An arginine on one helix of the target, a bacterial transcriptional regulator, meets more side chains of the starting binder than any other residue in the site. The binder is a 77-residue miniprotein that faces the target with two helices.

Target sequence: MSLPADIAYRRDCLARHVLRHWRREEITEWLADPKHSEEYREDMRKRLNEQQKEIRRNERKPTAQQQV

Starting binder: SLKKKLNKIANKIESEIIKNIKIVFKLKEKLEKVEKKEGKGSKKAKKIKAKIKIYESHPSILTMIADIIDRIILALS

Modelled complex:
Amino acid sequence: MSLPADIAYRRDCLARHVLRHWRREEITEWLADPKHSEEYREDMRKRLNEQQKEIRRNERKPTAQQQV
Amino acid sequence: SLKKKLNKIANKIESEIIKNIKIVFKLKEKLEKVEKKEGKGSKKAKKIKAKIKIYESHPSILTMIADIIDRIILALS
């Protein structure tokens, strides 16, 4: 079942911000927090991986798209 | 509608989470500078560490609340 666009947007936005501002150790600790549901943890892990792949892809081809 | 109101609340909580993420980042930068100048055991460094601990707890708590709201939104969908 796919998430509504508004929920997906909020989760993607959060993933970008934690990757931008936190170290990997801090992100791992945050994901492991038992306050998060298993569904949330798995979904956020996927989004963090996708955002990280995008950053690496943009580093290989450093063009204007990287600044938005 | 109830769904729209819940979405607005979830957006507000998201904004607070991001604000807290940025605050922790800025405090850690400030702590690094204070520790270099005054030492790790200084009164000022200890105060900054205490603030970081408080603000570090907010994103997980706020995320839990937002997730509850999102689950209600899904049920209404």

All structures and binding outcomes here are computed, not measured. Each mutant is made from, and compared with, the parent sequence, meaning the best design up to that point.

## Glu56 to Lys and Thr63 to Ile

On the binder's second helix, Glu56 lies near the target's similarly charged Glu26, and Thr63 rests against target His36 and Tyr40. Do Glu56 to Lys and Thr63 to Ile give the target a stronger partner?

Yes, the predicted partner is stronger, and both mutations are kept. Lys56 forms a salt bridge with Glu26, while Ile63 settles against target Leu14 and Trp30. Replacing repulsion with attraction and burying more nonpolar surface could both help, but their shares cannot be separated.

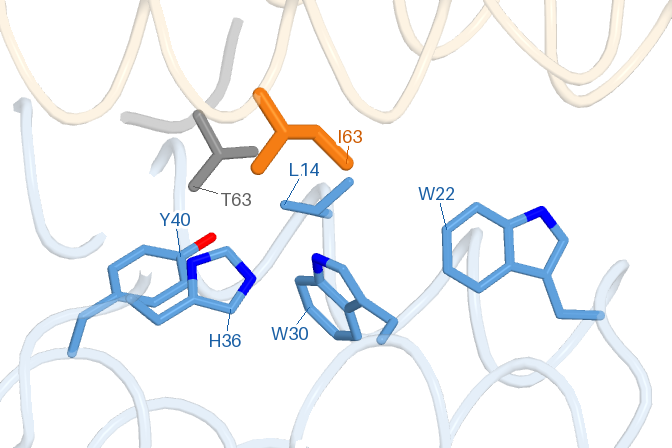
Thr63 to Ile, with the old side chain gray, the new one orange, and target residues including Leu14, Trp30, His36 and Tyr40 blue. The close-ups each come from a single predicted structure, whose polar contacts are dashed; only those that persist from model to model count as bonds in the text.

## Ile21 to Phe

Ile21, on the binder's first helix, sits against target His21 and Trp22. Will the target be bound less tightly after Ile21 to Phe?

Yes, far less tightly in the prediction, and the parent sequence stays. The mutant cannot be placed on the target with confidence. Perhaps the rigid ring is too bulky for this spot.

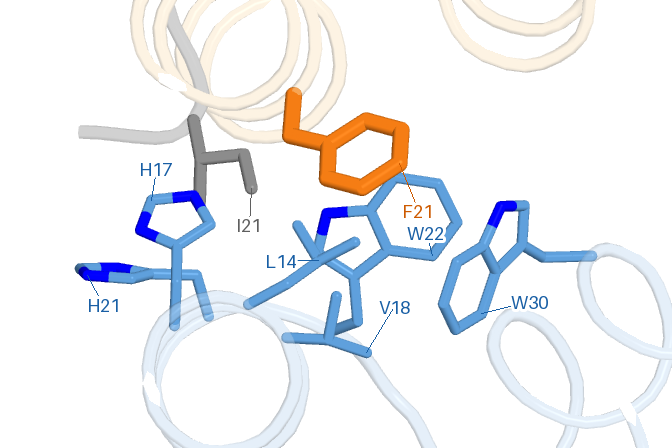
Binder Ile21 to Phe among target Leu14, His17, Val18, His21, Trp22 and Trp30.

## Glu14 to His

The binder's Glu14, in the first helix, leans on target Arg10 and hydrogen bonds to the backbone of target Leu14. What is the net effect of Glu14 to His?

A gain in binding is predicted, and His14 joins the parent sequence. It contacts target Arg10, Cys13 and Leu14, and a ring probably suits this partly nonpolar patch better than a carboxylate does. Elsewhere, binder Arg71 picks up bonds to target Ser37 and Glu39, which may contribute.

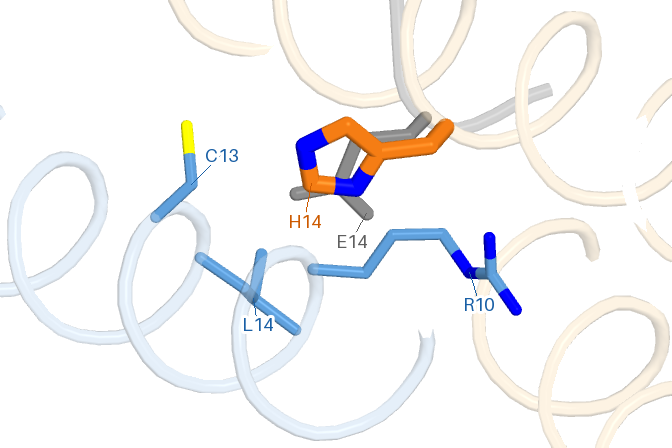
Binder Glu14 to His beside target Arg10, Cys13 and Leu14.

## Ser60 to Glu

Ser60, on the binder's second helix, has no lasting contact with the target in the parent sequence. Does Ser60 to Glu make a stronger partner?

Yes, the modelled binding is stronger, so Glu60 is carried forward. It only grazes target Trp22 and Trp30, and these contacts do not explain the gain.

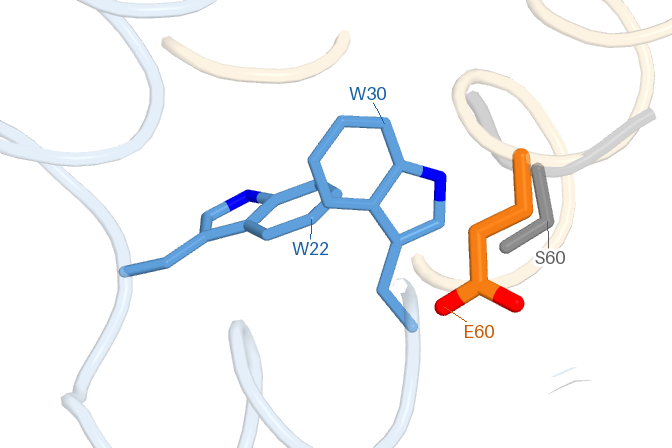
Binder Ser60 to Glu near target Trp22 and Trp30.

## Lys28 to Ala

From the binder's first helix, Lys28 forms a salt bridge with target Glu26 while lying near the positive target Arg23. Is the target held less tightly after Lys28 to Ala?

Yes, the computed hold is looser, and Lys28 stays. Alanine makes no regular contact, and the bridge from binder Arg71 to target Glu39 also disappears. The attraction to Glu26 seems to outweigh any repulsion from Arg23.

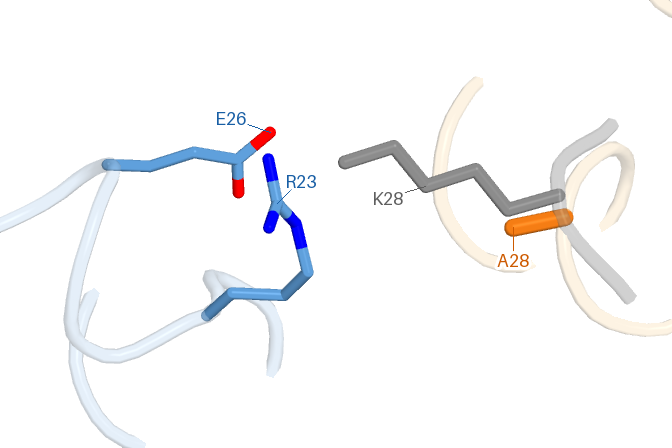
Binder Lys28 to Ala with target Arg23 and Glu26.

## Lys3 to Ala and Ile21 to Phe

Lys3, early in the binder's first helix, has no settled contact, whereas Ile21 touches target His21 and Trp22. What happens to binding when Lys3 to Ala accompanies Ile21 to Phe?

A large loss is predicted, and neither is kept. Ala3 skims target Leu3, and Phe21 meets target Leu14, His17, Val18, His21 and Trp22. However, binder Asn7 and Ala10 lose packing contacts and Lys28 loses its salt bridge. Since Phe21 also fares badly alone, it is the likely cause, perhaps gaining its contacts by displacing the helix.

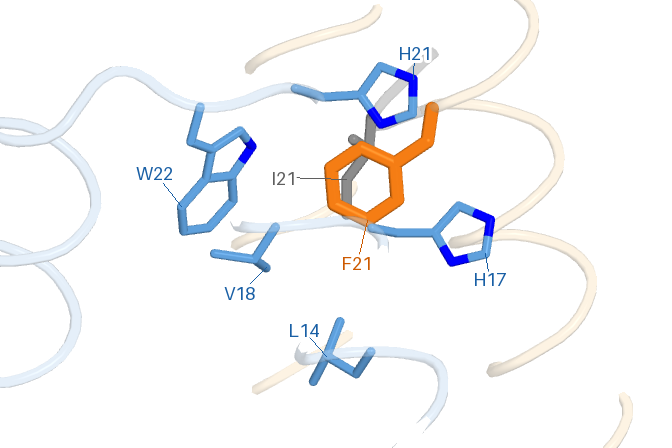
Binder Ile21 to Phe with target Leu14, His17, Val18, His21 and Trp22.

## Ile63 to Val and Met64 to Gln

On the binder's second helix, Ile63 covers target Leu14 and Trp30, and Met64 lies along Lys35 and His36 in a target loop. Do Ile63 to Val and Met64 to Gln offer the target a stronger partner?

No, a much weaker one is expected, and both are dropped. Val63 touches target Trp30 and Tyr40 but loses Leu14. Gln64 stays against Lys35 and hydrogen bonds to His36. Both mutations reduce nonpolar surface, so either could be responsible.

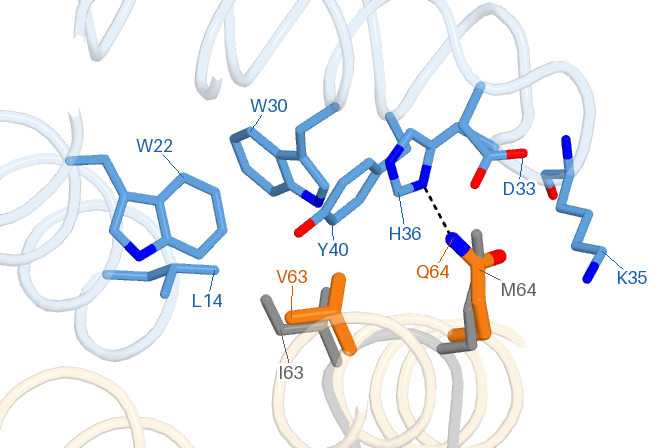
Binder Ile63 to Val and Met64 to Gln with target residues including Leu14, Trp30, Lys35, His36 and Tyr40.

## Arg71 to Asp

The binder's Arg71, in the second helix, hydrogen bonds to target Ser37 and pairs with target Glu39, although target Arg11 is close. Will Arg71 to Asp loosen the hold?

Yes, predicted binding is less tight, and Arg71 remains. Aspartate finds no steady partner, probably because it is too short to reach Ser37 and carries the same charge as Glu39.

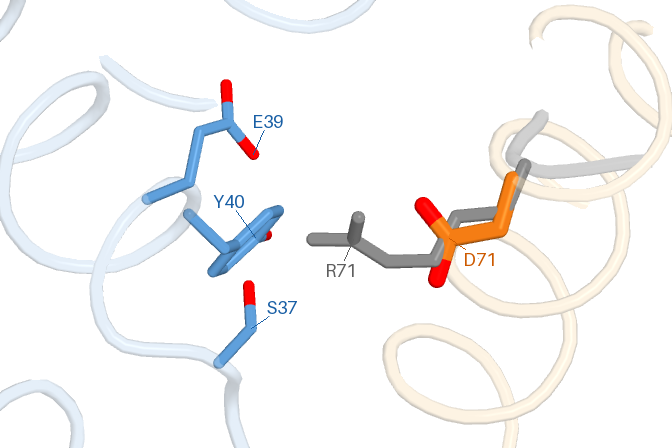
Binder Arg71 to Asp near target Ser37, Glu39 and Tyr40.

## Asp70 to Tyr

Asp70, on the binder's second helix, rests on target Ile7 and forms a salt bridge with target Arg10. What does Asp70 to Tyr do to binding overall?

It brings a large computed loss, and the parent sequence stands. No reliable bound arrangement emerges. Tyrosine removes the negative charge and adds bulk, either of which could upset the fit.

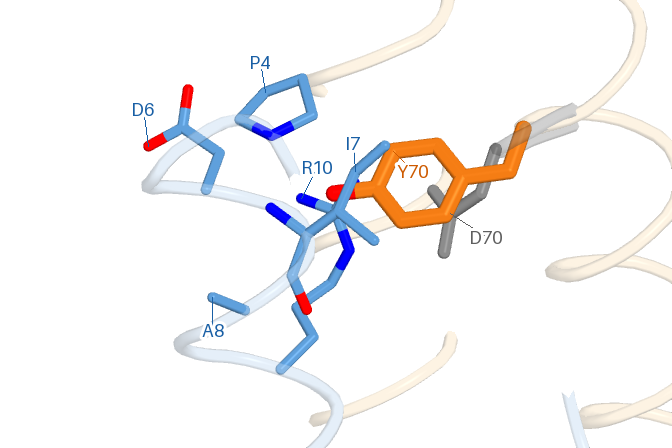
Binder Asp70 to Tyr, overlaid on the parent's pose, with target residues including Asp6, Ile7 and Arg10.

## Asn11 to Trp and Lys22 to Tyr

In the binder's first helix, Asn11 hydrogen bonds to target Arg10, and Lys22 just brushes target His17 and His21. Is a mutant with Asn11 to Trp and Lys22 to Tyr a stronger partner?

No, it is predicted to be weaker and is set aside. Trp11 lies against target Asp6, Tyr9 and Arg10 and hydrogen bonds to Asp6, while Tyr22 makes no lasting contact. Arg10 loses its bond to position 11 and its contact with binder Ala10. That may be the cost, though neither mutation is tested alone.

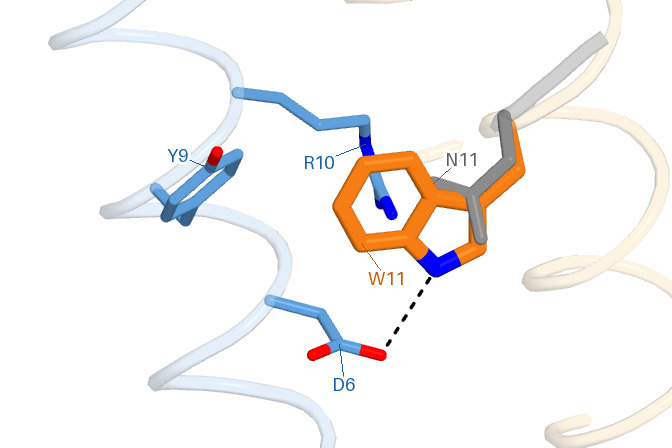
Binder Asn11 to Trp beside target Asp6, Tyr9 and Arg10.

## Asn7 to Thr and Glu60 to Pro

Asn7, on the binder's first helix, hydrogen bonds to target Asp6 and Arg10, and Glu60 lightly touches target Trp22 and Trp30. Is the target bound less tightly after Asn7 to Thr and Glu60 to Pro?

No, about equally tightly in the model, so the parent sequence is unchanged. Thr7 only grazes Asp6 and Arg10, and Pro60 has no regular contact. Unless the mutations offset each other, neither Asn7's hydrogen bonds nor Glu60's charge appears essential.

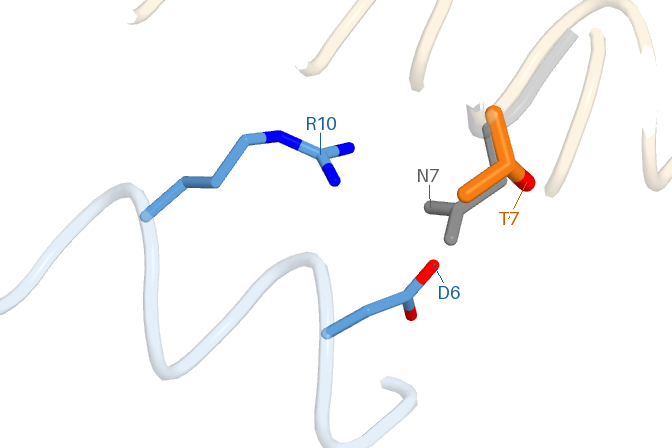
Binder Asn7 to Thr with target Asp6 and Arg10.

## Lys28 to Arg

The binder's Lys28 pairs with target Glu26, close to target Arg23. What is the net effect of Lys28 to Arg?

A loss in binding is predicted, and lysine is retained. Arg28 keeps the salt bridge but now presses against Arg23. Closer contact between two positive groups may cancel part of the benefit.

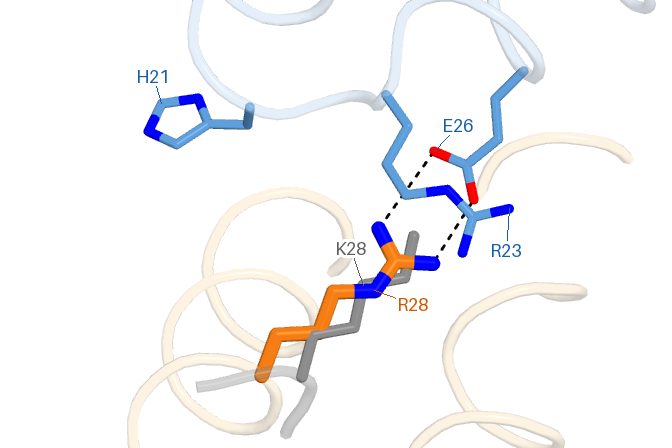
Binder Lys28 to Arg near target His21, Arg23 and Glu26.

## Asp70 to Lys

The binder's Asp70 touches target Ile7 and pairs with target Arg10. Does Asp70 to Lys give the target a stronger partner?

No, the prediction is for a far weaker one, and Asp70 stays. The mutant has no dependable placement on the target, and lysine would probably repel Arg10. Together with the tyrosine result, this suggests a need for a small, acidic side chain.

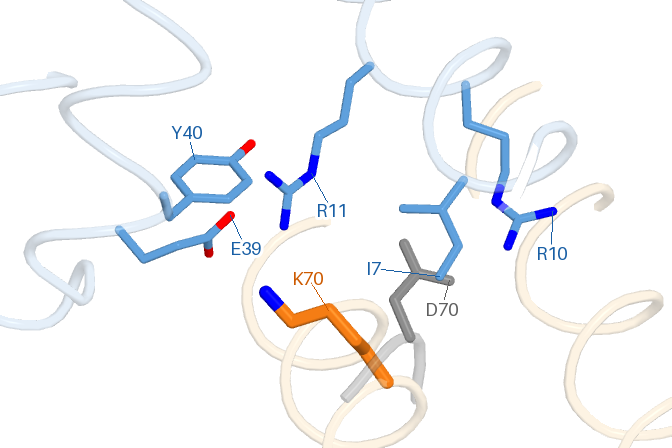
Binder Asp70 to Lys, overlaid on the parent's pose, with target Ile7, Arg10, Arg11, Glu39 and Tyr40.

## Leu74 to Glu

Near the end of the binder's second helix, Leu74 nestles against target Leu3, Pro4 and Ile7. Will binding be less tight after Leu74 to Glu?

Yes, it is computed to be less tight, and leucine is kept. Glu74 makes only faint contact with the same residues. A charged group, which prefers water, is likely a poor match for this nonpolar patch.

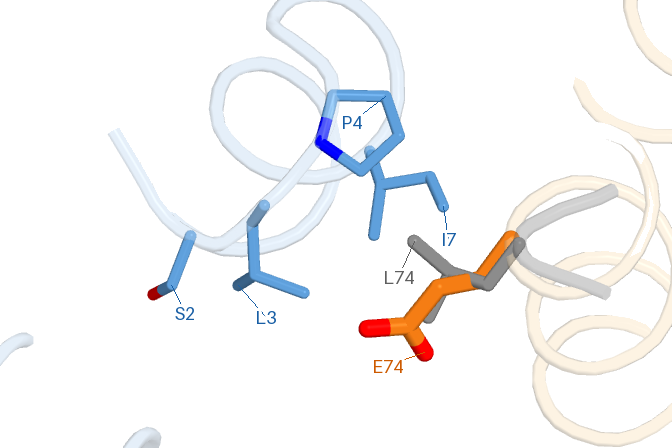
Binder Leu74 to Glu beside target Ser2, Leu3, Pro4 and Ile7.

## Ile17 to Leu

Ile17, on the binder's first helix, only just reaches target Leu14. How does binding change, on balance, with Ile17 to Leu?

Essentially no change is predicted, and the parent sequence stays. Leu17 sits more fully against Leu14, but the bridge from binder Lys56 to target Glu26 is lost. The two effects may cancel, or both may be small.

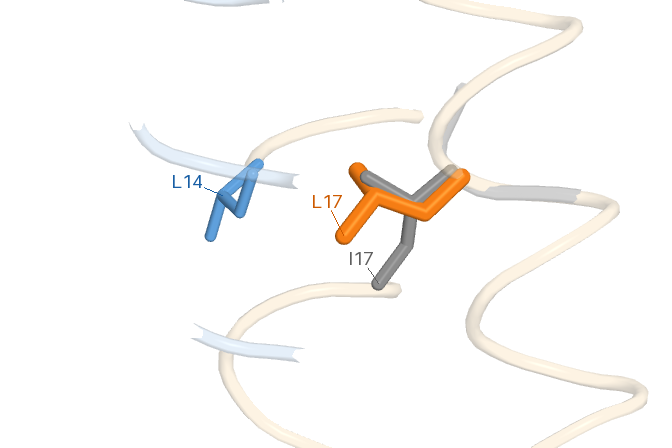
Binder Ile17 to Leu next to target Leu14.

## Ala10 to Arg

Ala10, in the binder's first helix, lies against the target's Arg10. Is the Ala10 to Arg mutant a stronger partner than the parent sequence?

No, it is expected to be far weaker and is discarded. Its position on the target is too uncertain to read contacts from. A long, positive side chain here would plausibly both crowd and repel the target's arginine.

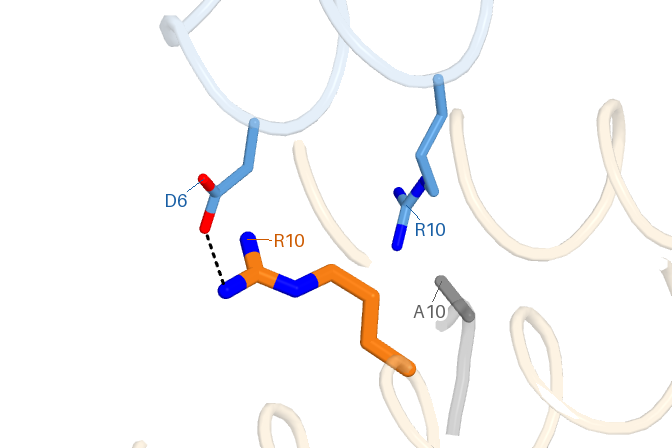
Binder Ala10 to Arg, overlaid on the parent's pose, with target Asp6 and Arg10.

## Phe25 to Tyr

The binder's Phe25, in the first helix, rests against target His21. Does Phe25 to Tyr leave the target less tightly bound?

No, modelled binding is about as tight, and Phe25 remains. Tyrosine keeps the contact with His21, so the added hydroxyl seems to matter little.

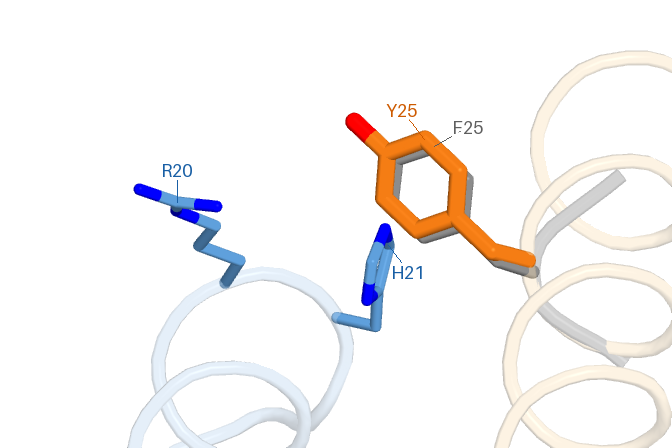
Binder Phe25 to Tyr with target Arg20 and His21.

## What this target wants

The best design carries Glu14 to His, Glu56 to Lys, Ser60 to Glu and Thr63 to Ile. It is predicted to bind far better than the starting binder, with a confidently modelled interface.

Final binder: SLKKKLNKIANKIHSEIIKNIKIVFKLKEKLEKVEKKEGKGSKKAKKIKAKIKIYKSHPEILIMIADIIDRIILALS

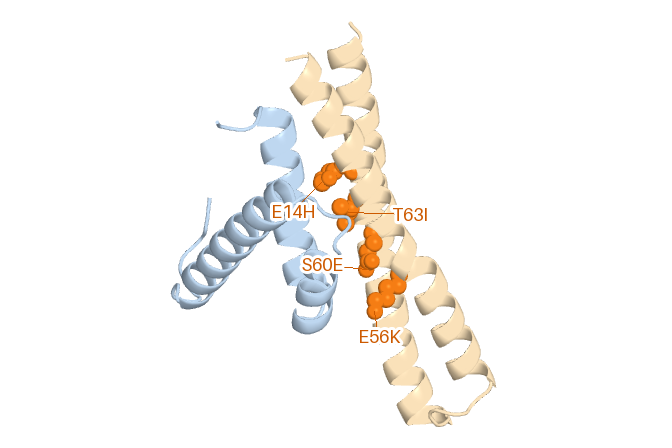
The final complex, with the target pale blue, the binder pale orange and the side chains that differ from the start as orange spheres.

The predictions favor a binder built around the target's Arg10, with a small acid at binder position 70, a small side chain at 10 and histidine at 14. Binder Asn11 adds a hydrogen bond to that arginine, and Asp67, never varied, pairs with target Arg11. Positive charge is favored opposite the target's acids: lysines at binder positions 28 and 56 face Glu26, and Arg71 faces Glu39.

Nonpolar binder side chains carry much of the remaining modelled interface. Ile21 meets target His21 and Trp22, Ile63 meets Leu14 and Trp30, Met64 meets Lys35 and His36, and Leu74 meets Leu3, Pro4 and Ile7. The evidence for positions 11, 56, 63 and 64 comes only from paired mutations. Positions 17 and 25 accept conservative changes, and 7 and 60 may also have some freedom.

The predictions argue against phenylalanine at binder position 21, bulky or positive residues at 10 and 70, an acid at 71 or 74, and alanine or arginine at 28. They also caution against judging a side chain by its own contacts, since a larger one can touch more of the target while the design as a whole fares worse.